A phenylalanine on a helix, with isoleucine and leucine from the strands for company, marked the site on our target, a nonstructural protein from Microvirus. The binder was a nanobody. Nothing here was made or tested in a laboratory: structures and binding effects alike were predictions.

The target sequence: MKCGVFSIYDSAAGVFTAPTIDVTDVSAKRSFSQAVNNAGSVMGFKPSDFSLYRVGFFDVENGSIEPCVPPVQIVSADRCMKVVIDDEV

The starting nanobody: QVQLQESGGGLVQAGGSLRLSCAASGSSISGQFVTWYRQAPGKQREWVATMRGESGIEYASSVEGRFTLSRDNAKNTVYLQMNSLKPEDTAVYYCNLLVGFNFYWGQGTQVTVSS

The two are predicted to dock like this:
């Protein structure tokens, strides 16, 4: 089974966070959205600076790593803020 | 297991200084968002300052010019230097680390500023 390798890109600092693993892009996107909307989340202050990327795949059966070249943007944090705001309706 | 431990709190008179430390284990602080929050009794948690990776330091307007964030990667520790302290800075100060999509919190360190 290949898991996705995900990282948050900070465009203001020009860096990716240390990566983490998730089973699917949908699961990672949900988790990222929850992190963005966490009270006091730094990403909530300037959501346009932050985006979730899949940077590779990790095979849990043999330990191989396959990079995504280029990294695949999954969602911008400012779109996650809009989803929370839309729930008011 | 990611763990954070704050230290350096205490009782200080108005105008005084304290340096808080946040020592991390189980994850490197390098490449992570490290944030200080504070919470006074009966109030909501307040953002104080954030270190975004190797650069990009932001402060809340209420503390800018008085508080300084820094780090020592060799000790895996972030510091909050607090100068010109005011009674309204009285709170429990929490360090927060985002690893992956999970927030990790320390136990907090009490800062009390008397007039």
């Amino acid at each position: 089974m290949k898991c996705g390798v995900f990282s948050i890109y900070d465009s203001a600092a020009g860096v990716f966070t240390a990566p983490t693993i998730d089973v699917t892009d949908v699961s990672a996107k949900r988790s990222f959205s929850q992190a963005v909307n966490n009270a006091g989340s730094v990403m909530g202050f300037k959501p346009s600076d932050f985006s979730l990327y899949r940077v590779g795949f990790f095979d849990v059966e043999n330990g191989s790593i396959e990079p995504c070249v280029p990294p695949v943007q999954i969602v911008s944090a400012d779109r996650c803020m809009k989803v929370v705001i839309d729930d008011e309706v | 297991q990611v763990q954070l431990q704050e230290s350096g709190g205490g009782l200080v008179q108005a105008g005084g200084s304290l340096r808080l430390s946040c020592a991390a284990s189980g994850s490197s602080i390098s490449g992570q968002f490290v944030t200080w929050y504070r919470q006074a009794p009966g109030k909501q948690r307040e953002w104080v300052a954030t270190m975004r990776g190797e650069s990009g330091i932001e402060y809340a307007s209420s503390v800018e010019g008085r508080f300084t964030l820094s780090r020592d990667n060799a000790k895996n520790t972030v510091y909050l230097q607090m100068n010109s302290l005011k009674p309204e800075d009285t709170a429990v100060y929490y360090c927060n680390l985002l690893v992956g999509f999970n927030f990790y919190w320390g136990q907090g360190t009490q800062v009390t500023v008397s007039s």

That phenylalanine was the target's Phe32, and the nanobody met it with Phe101 from its CDR3 loop. We count sequentially along each chain, without an antibody numbering scheme. Each round made replacements in the nanobody and compared the result with the best design so far, the reference.

## Round 1: positions 33 and 101

Phe33Tyr with Phe101Gln ranked worse. In CDR1, Phe33 had rested against the target's Thr17, Val42, Met43 and Phe50, while Phe101 had nestled among its Ile8, Thr20, Ala28, Ser31, Phe32 and Leu52. The variant could not be placed reliably. Both replacements brought polar groups to largely hydrophobic surfaces, so either could have been responsible.

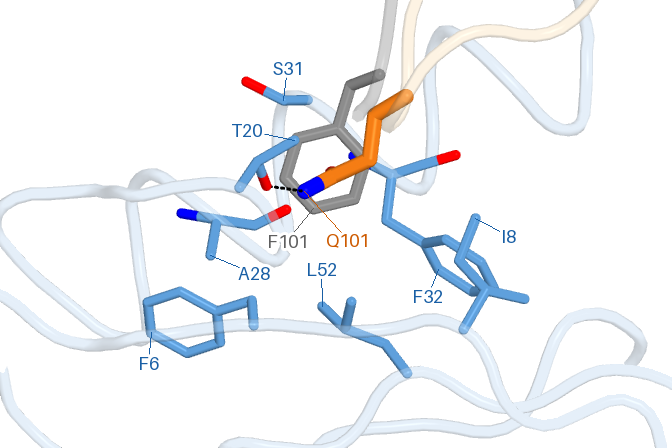
Phe101Gln with target residues including Ile8, Phe32 and Leu52, showing the old side chain in gray, the new one in orange and the target's residues in blue. Each close-up shows one of several predicted models, with close polar atoms joined by dashes; the text counts only contacts that most of the models share.

## Round 2: positions 50 and 98

Thr50Leu and Leu98Phe together ranked about level with the reference. Leu50 lay against the target's Val42, as threonine had. Leu98 had only grazed the target's Ile8 and Met43, whereas Phe98 pressed against both and reached Ala35. The extra hydrophobic contact brought no net gain, and we kept neither replacement.

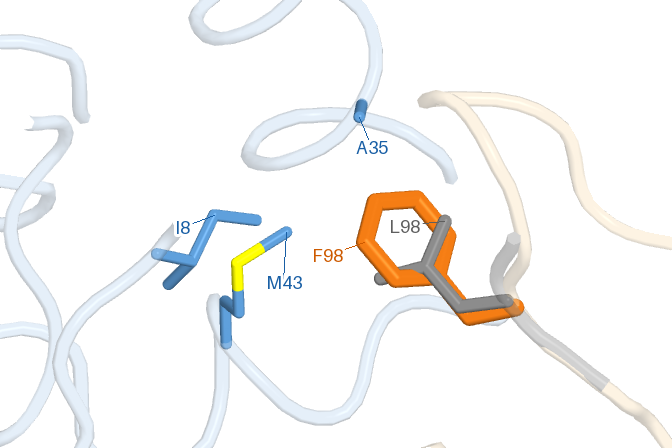
Leu98Phe beside the target's Ile8, Ala35 and Met43.

## Round 3: positions 33 and 100

The predicted effect of Phe33Arg with Gly100Met was strongly negative, and no dependable arrangement of the complex emerged. Arginine put a charge where a ring had covered the target's Val42, Met43 and Phe50. Methionine added bulk where glycine had skimmed its Ile8 and Thr20. This round could not separate the two.

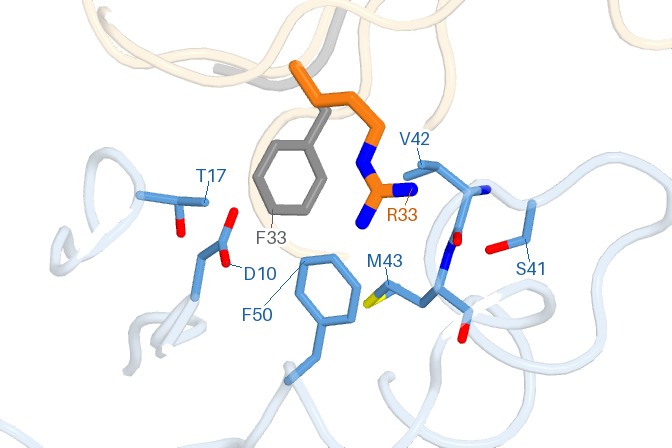
Phe33Arg, laid onto the earlier design's pose, near the target's Thr17, Val42, Met43 and Phe50.

## Round 4: positions 52 and 101

Arg52His with Phe101Met scored far below the reference. Arg52, in CDR2, had formed salt bridges with the target's Asp10 and Asp49 and leaned on its Phe50. Histidine is shorter and mostly uncharged, and methionine lacks the flat ring that had met the target's Phe32. Either loss might explain why the binder's placement became uncertain.

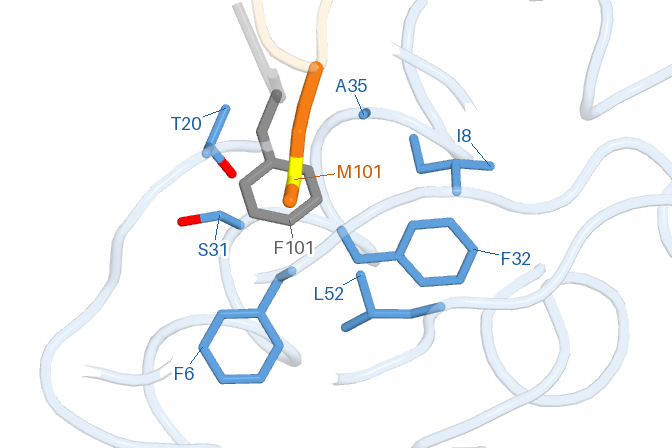
Phe101Met among the target's Ile8, Phe32, Ala35 and Leu52.

## Round 5: position 100

With Gly100Val alone, predicted binding was much weaker. Glycine had made only glancing contact with the target's Ile8 and Thr20, yet the valine variant had no convincing fit. Perhaps there was little room for a side chain, or the loop needed a backbone shape that glycine adopts easily.

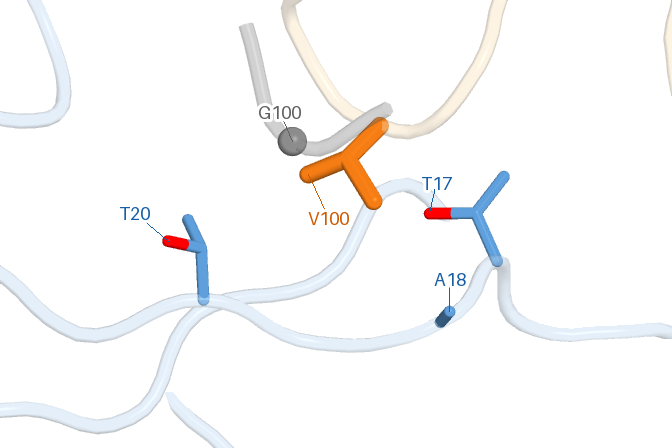
Gly100Val near the target's Thr17, Ala18 and Thr20.

## Round 6: position 58

Glu58Trp was computed to be highly unfavorable. Glutamate had formed a salt bridge with the target's Lys46, and with tryptophan the complex could not be modelled with confidence. The cause could have been the lost negative charge, the bulky ring, or both.

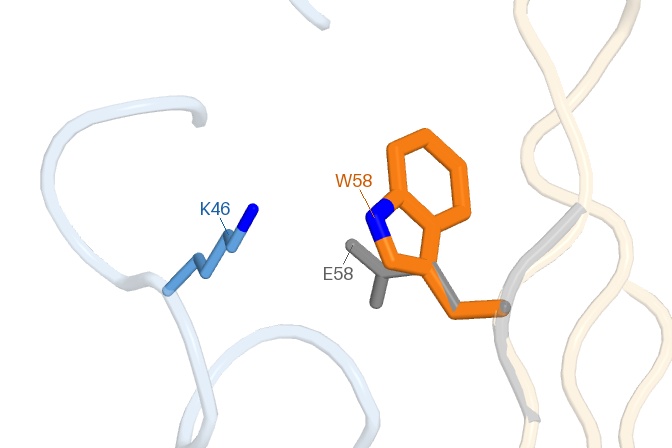
Glu58Trp, laid onto the earlier design's pose, beside the target's Lys46.

## Round 7: position 31

Gly31Asp ranked far worse. Gly31 had made a backbone-to-backbone hydrogen bond with the target's Ala18, and the variant found no trustworthy position on the target. Such a bond requires the main chains to approach closely, which a side chain here may have hindered. The starting design remained the reference.

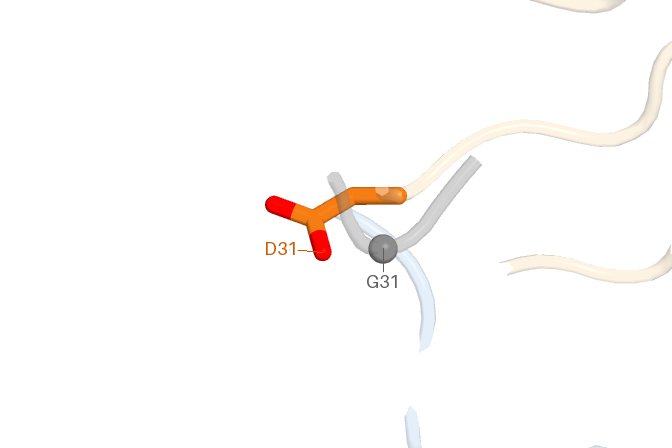
Gly31Asp, with no target residue close enough to be drawn.

## Round 8: position 103

Phe103Ile scored above the starting design and became the reference. Phenylalanine had touched the target's Ala35, Asn38 and Ser41; isoleucine gave up Ala35 and added Gly40. The binder's Asn96 also gained a hydrogen bond to the backbone of that glycine. Elsewhere, Phe33 lost contact with the target's Met43, and Arg52 no longer sat near the like charge of the target's Lys46. The smaller side chain may have let CDR3 settle more snugly against this target loop.

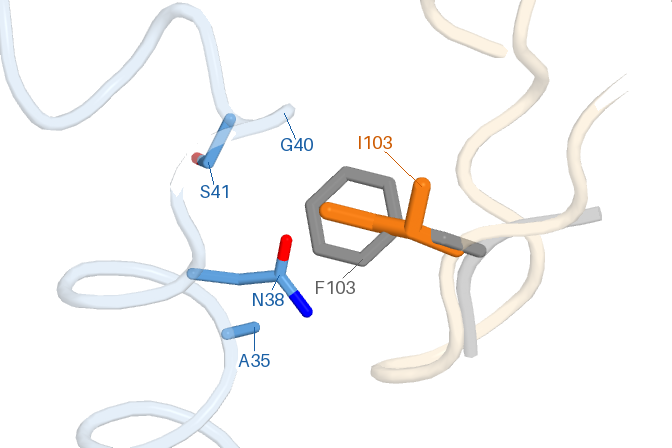
Phe103Ile beside the target's Ala35, Asn38, Gly40 and Ser41.

## Round 9: position 101

For Phe101Tyr, predicted binding was far weaker. The ring still met the target's Thr20, Ala28, Ser31, Phe32 and Leu52 but lost Ile8, and the binder's Arg52 lost its close packing with the target's Asp10. A single added hydroxyl was the only chemical difference, which suggests a closely fitted pocket with little tolerance for extra length or polarity.

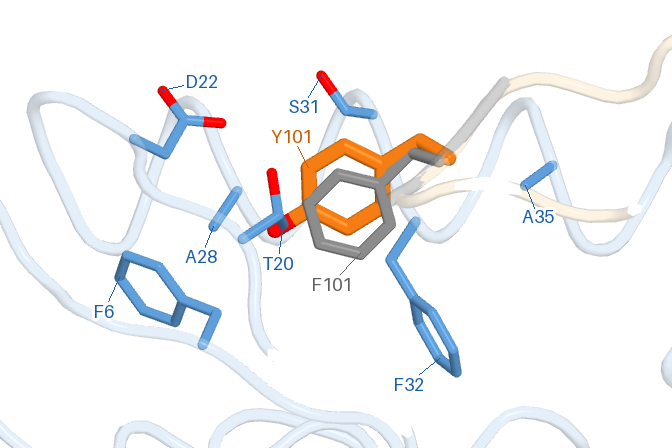
Tyrosine replacing Phe101, with target residues including Thr20, Asp22, Ala28 and Phe32.

## Round 10: position 58

Glu58Asp left the ranking essentially unchanged. In this reference Glu58 no longer had a steady target contact. Aspartate restored the salt bridge to the target's Lys46, but that lysine was again near the binder's Arg52. Attraction and repulsion may have cancelled, or the bridge may have been worth little. Glutamate stayed.

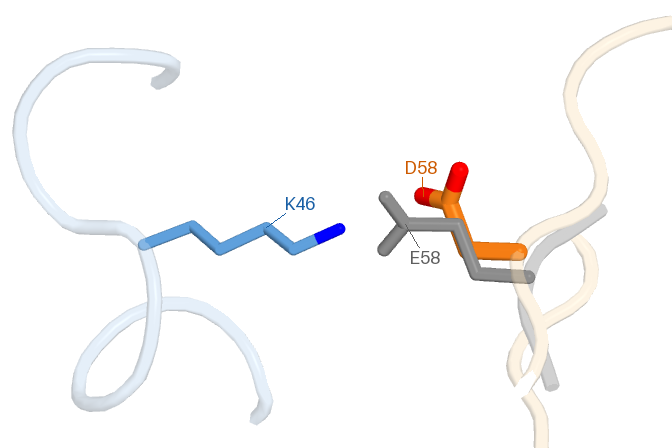
Glu58Asp beside the target's Lys46.

## Round 11: positions 30 and 33

The predicted effect of Ser30Asp with Phe33Met was roughly neutral. Aspartate brushed the target's Ala18, as serine had. Methionine kept contact with the target's Phe50 and exchanged Thr17 and Val42 for Met43. A flexible hydrophobic chain could apparently stand in for the ring, but the pair was not carried forward.

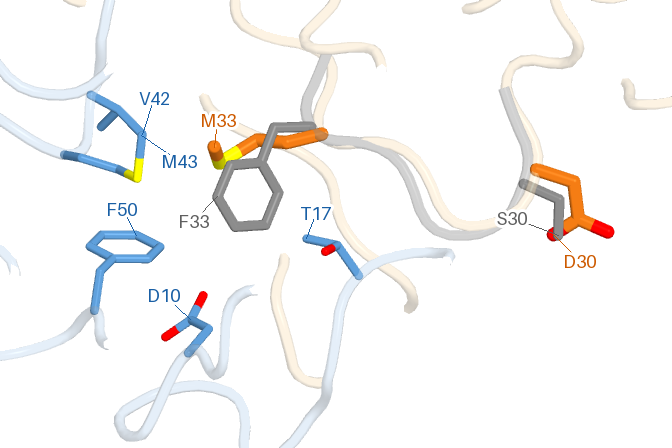
Phe33Met, made with Ser30Asp, near the target's Thr17, Val42, Met43 and Phe50.

## Round 12: position 103

Ile103Glu scored far below the reference. Isoleucine had lain along the target's Asn38, Gly40 and Ser41, and with glutamate no reliable binding arrangement was found. Although that loop is polar, it offers no positive side chain, so covering a carboxylate there was probably costly.

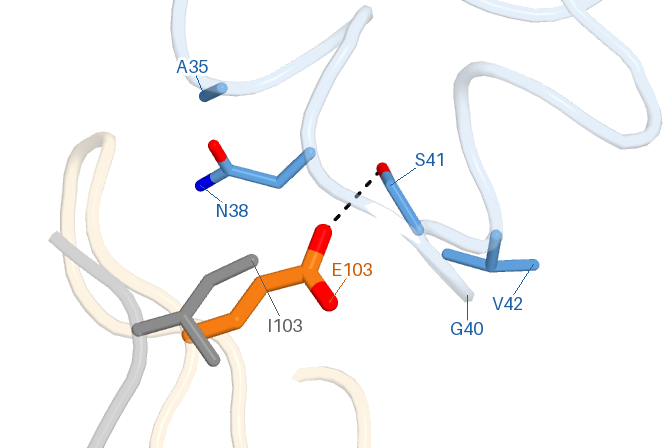
Ile103Glu beside the target's Asn38, Gly40, Ser41 and Val42.

## Round 13: positions 30 and 33

Ser30Ala with Phe33Met was computed to be favorable, and both entered the reference. Alanine, like serine, only just reached the target's Ala18. Methionine kept the target's Val42 and Phe50 and let go of Thr17. Since this variant differed from that of round 11 only at position 30, alanine appeared preferable to aspartate there, though the contacts did not show why. Methionine was never tried alone.

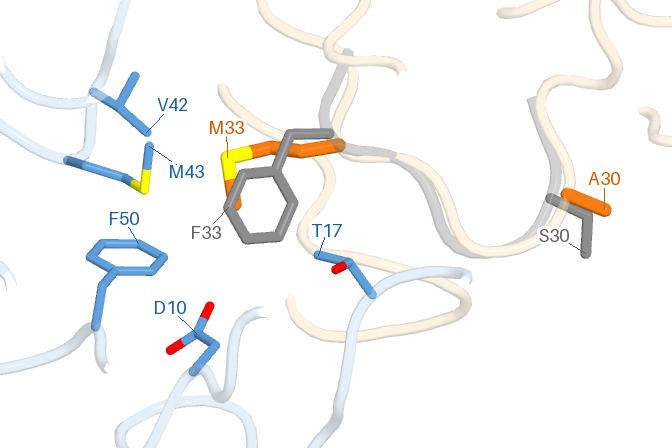
Phe33Met, made with Ser30Ala, near the target's Thr17, Val42, Met43 and Phe50.

## Round 14: positions 96 and 100

Asn96Ser with Gly100Asp ranked much worse. Serine preserved the hydrogen bond to the backbone of the target's Gly40, and aspartate made a new one to its Thr20. However, the binder's Phe101 lost contact with the target's Ala28. A side chain at position 100 may have disturbed the neighboring ring, which would agree with round 5, but serine could have contributed too.

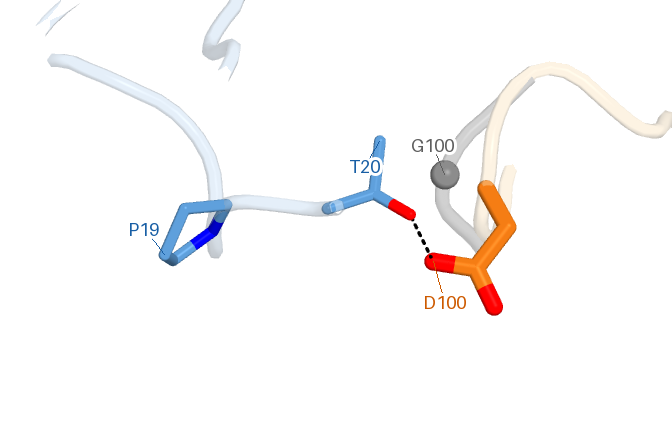
Gly100Asp beside the target's Pro19 and Thr20.

## Round 15: positions 29 and 56

With Ile29Val and Gly56Tyr, predicted binding was much stronger, and this became the reference. Neither residue at position 29 had a steady target contact. In CDR2, Gly56 had hardly reached the target's Ala13, whereas tyrosine lay against both Ala12 and Ala13. The binder's Met33 also gained contact with the target's Met43. Small alanines leave an accessible surface for a ring, making tyrosine the likelier contributor, although it was not tested separately.

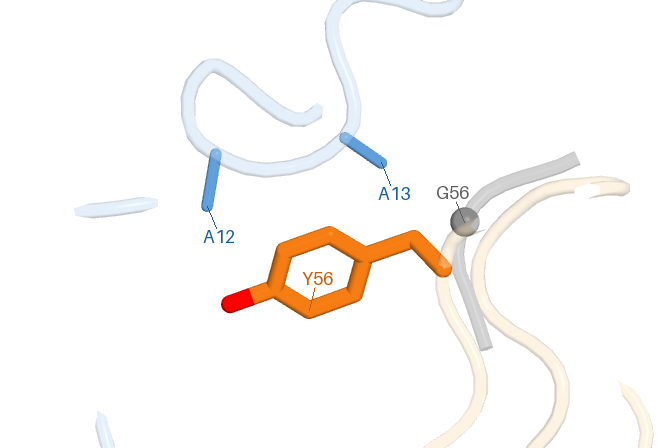
Gly56Tyr beside the target's Ala12 and Ala13.

## Round 16: positions 31 and 101

Gly31His with Phe101Ile had a strongly negative predicted effect. Histidine lost the backbone hydrogen bond to the target's Ala18. Isoleucine retained the target's Ile8, Thr20 and Ser31 but missed Ala28, Phe32 and Leu52, apparently underfilling the pocket. Elsewhere, the binder's Met33 shifted from the target's Met43 to Val42, its Tyr37 gained Phe45, its Ile103 lost Gly40, and its Arg52 neared Lys46 again. Either replacement could have done the damage.

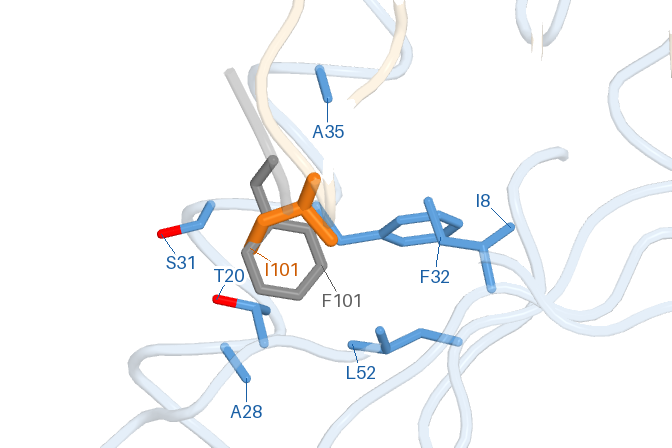
Phe101Ile among the target's Ile8, Ala28, Phe32 and Leu52.

## What the target wants

The best design was that of round 15, carrying Ile29Val, Ser30Ala, Phe33Met, Gly56Tyr and Phe103Ile. It ranked far better than the start, and its interface was predicted with confidence.

The final sequence: QVQLQESGGGLVQAGGSLRLSCAASGSSVAGQMVTWYRQAPGKQREWVATMRGESYIEYASSVEGRFTLSRDNAKNTVYLQMNSLKPEDTAVYYCNLLVGFNIYWGQGTQVTVSS

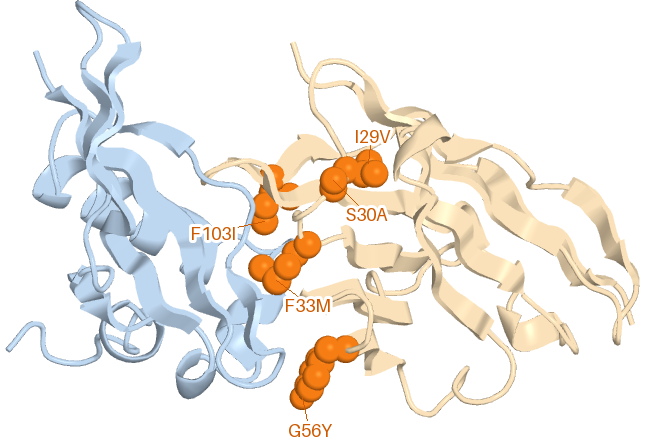
The final complex, with the target in pale blue, the binder in pale orange and the side chains that differ from the start as orange spheres.

The predictions favored phenylalanine at binder position 101, filling the pocket around the target's Ile8, Phe32 and Leu52. They favored hydrophobic side chains at 33, against the target's Met43 and Phe50, and at 103, where isoleucine outranked phenylalanine along the Gly40 loop. Tyrosine at 56, covering the target's Ala12 and Ala13, came with the largest gain, together with Val29.

The favored design also kept Arg52 paired with the target's Asp10 and Asp49, and Tyr37 and Asn96 hydrogen-bonded to the backbone of its Gly40. The binder's Trp47, Thr50 and Trp105 rested on the target's Phe45, Val42 and Gly40, respectively. None of these binder residues was replaced alone, so their individual worth remained open.

Finally, the predictions favored keeping glycine at binder positions 31 and 100, and avoiding tyrosine at 101, glutamate at 103 and tryptophan at 58. An added hydrogen bond or salt bridge was not in itself enough to improve a design.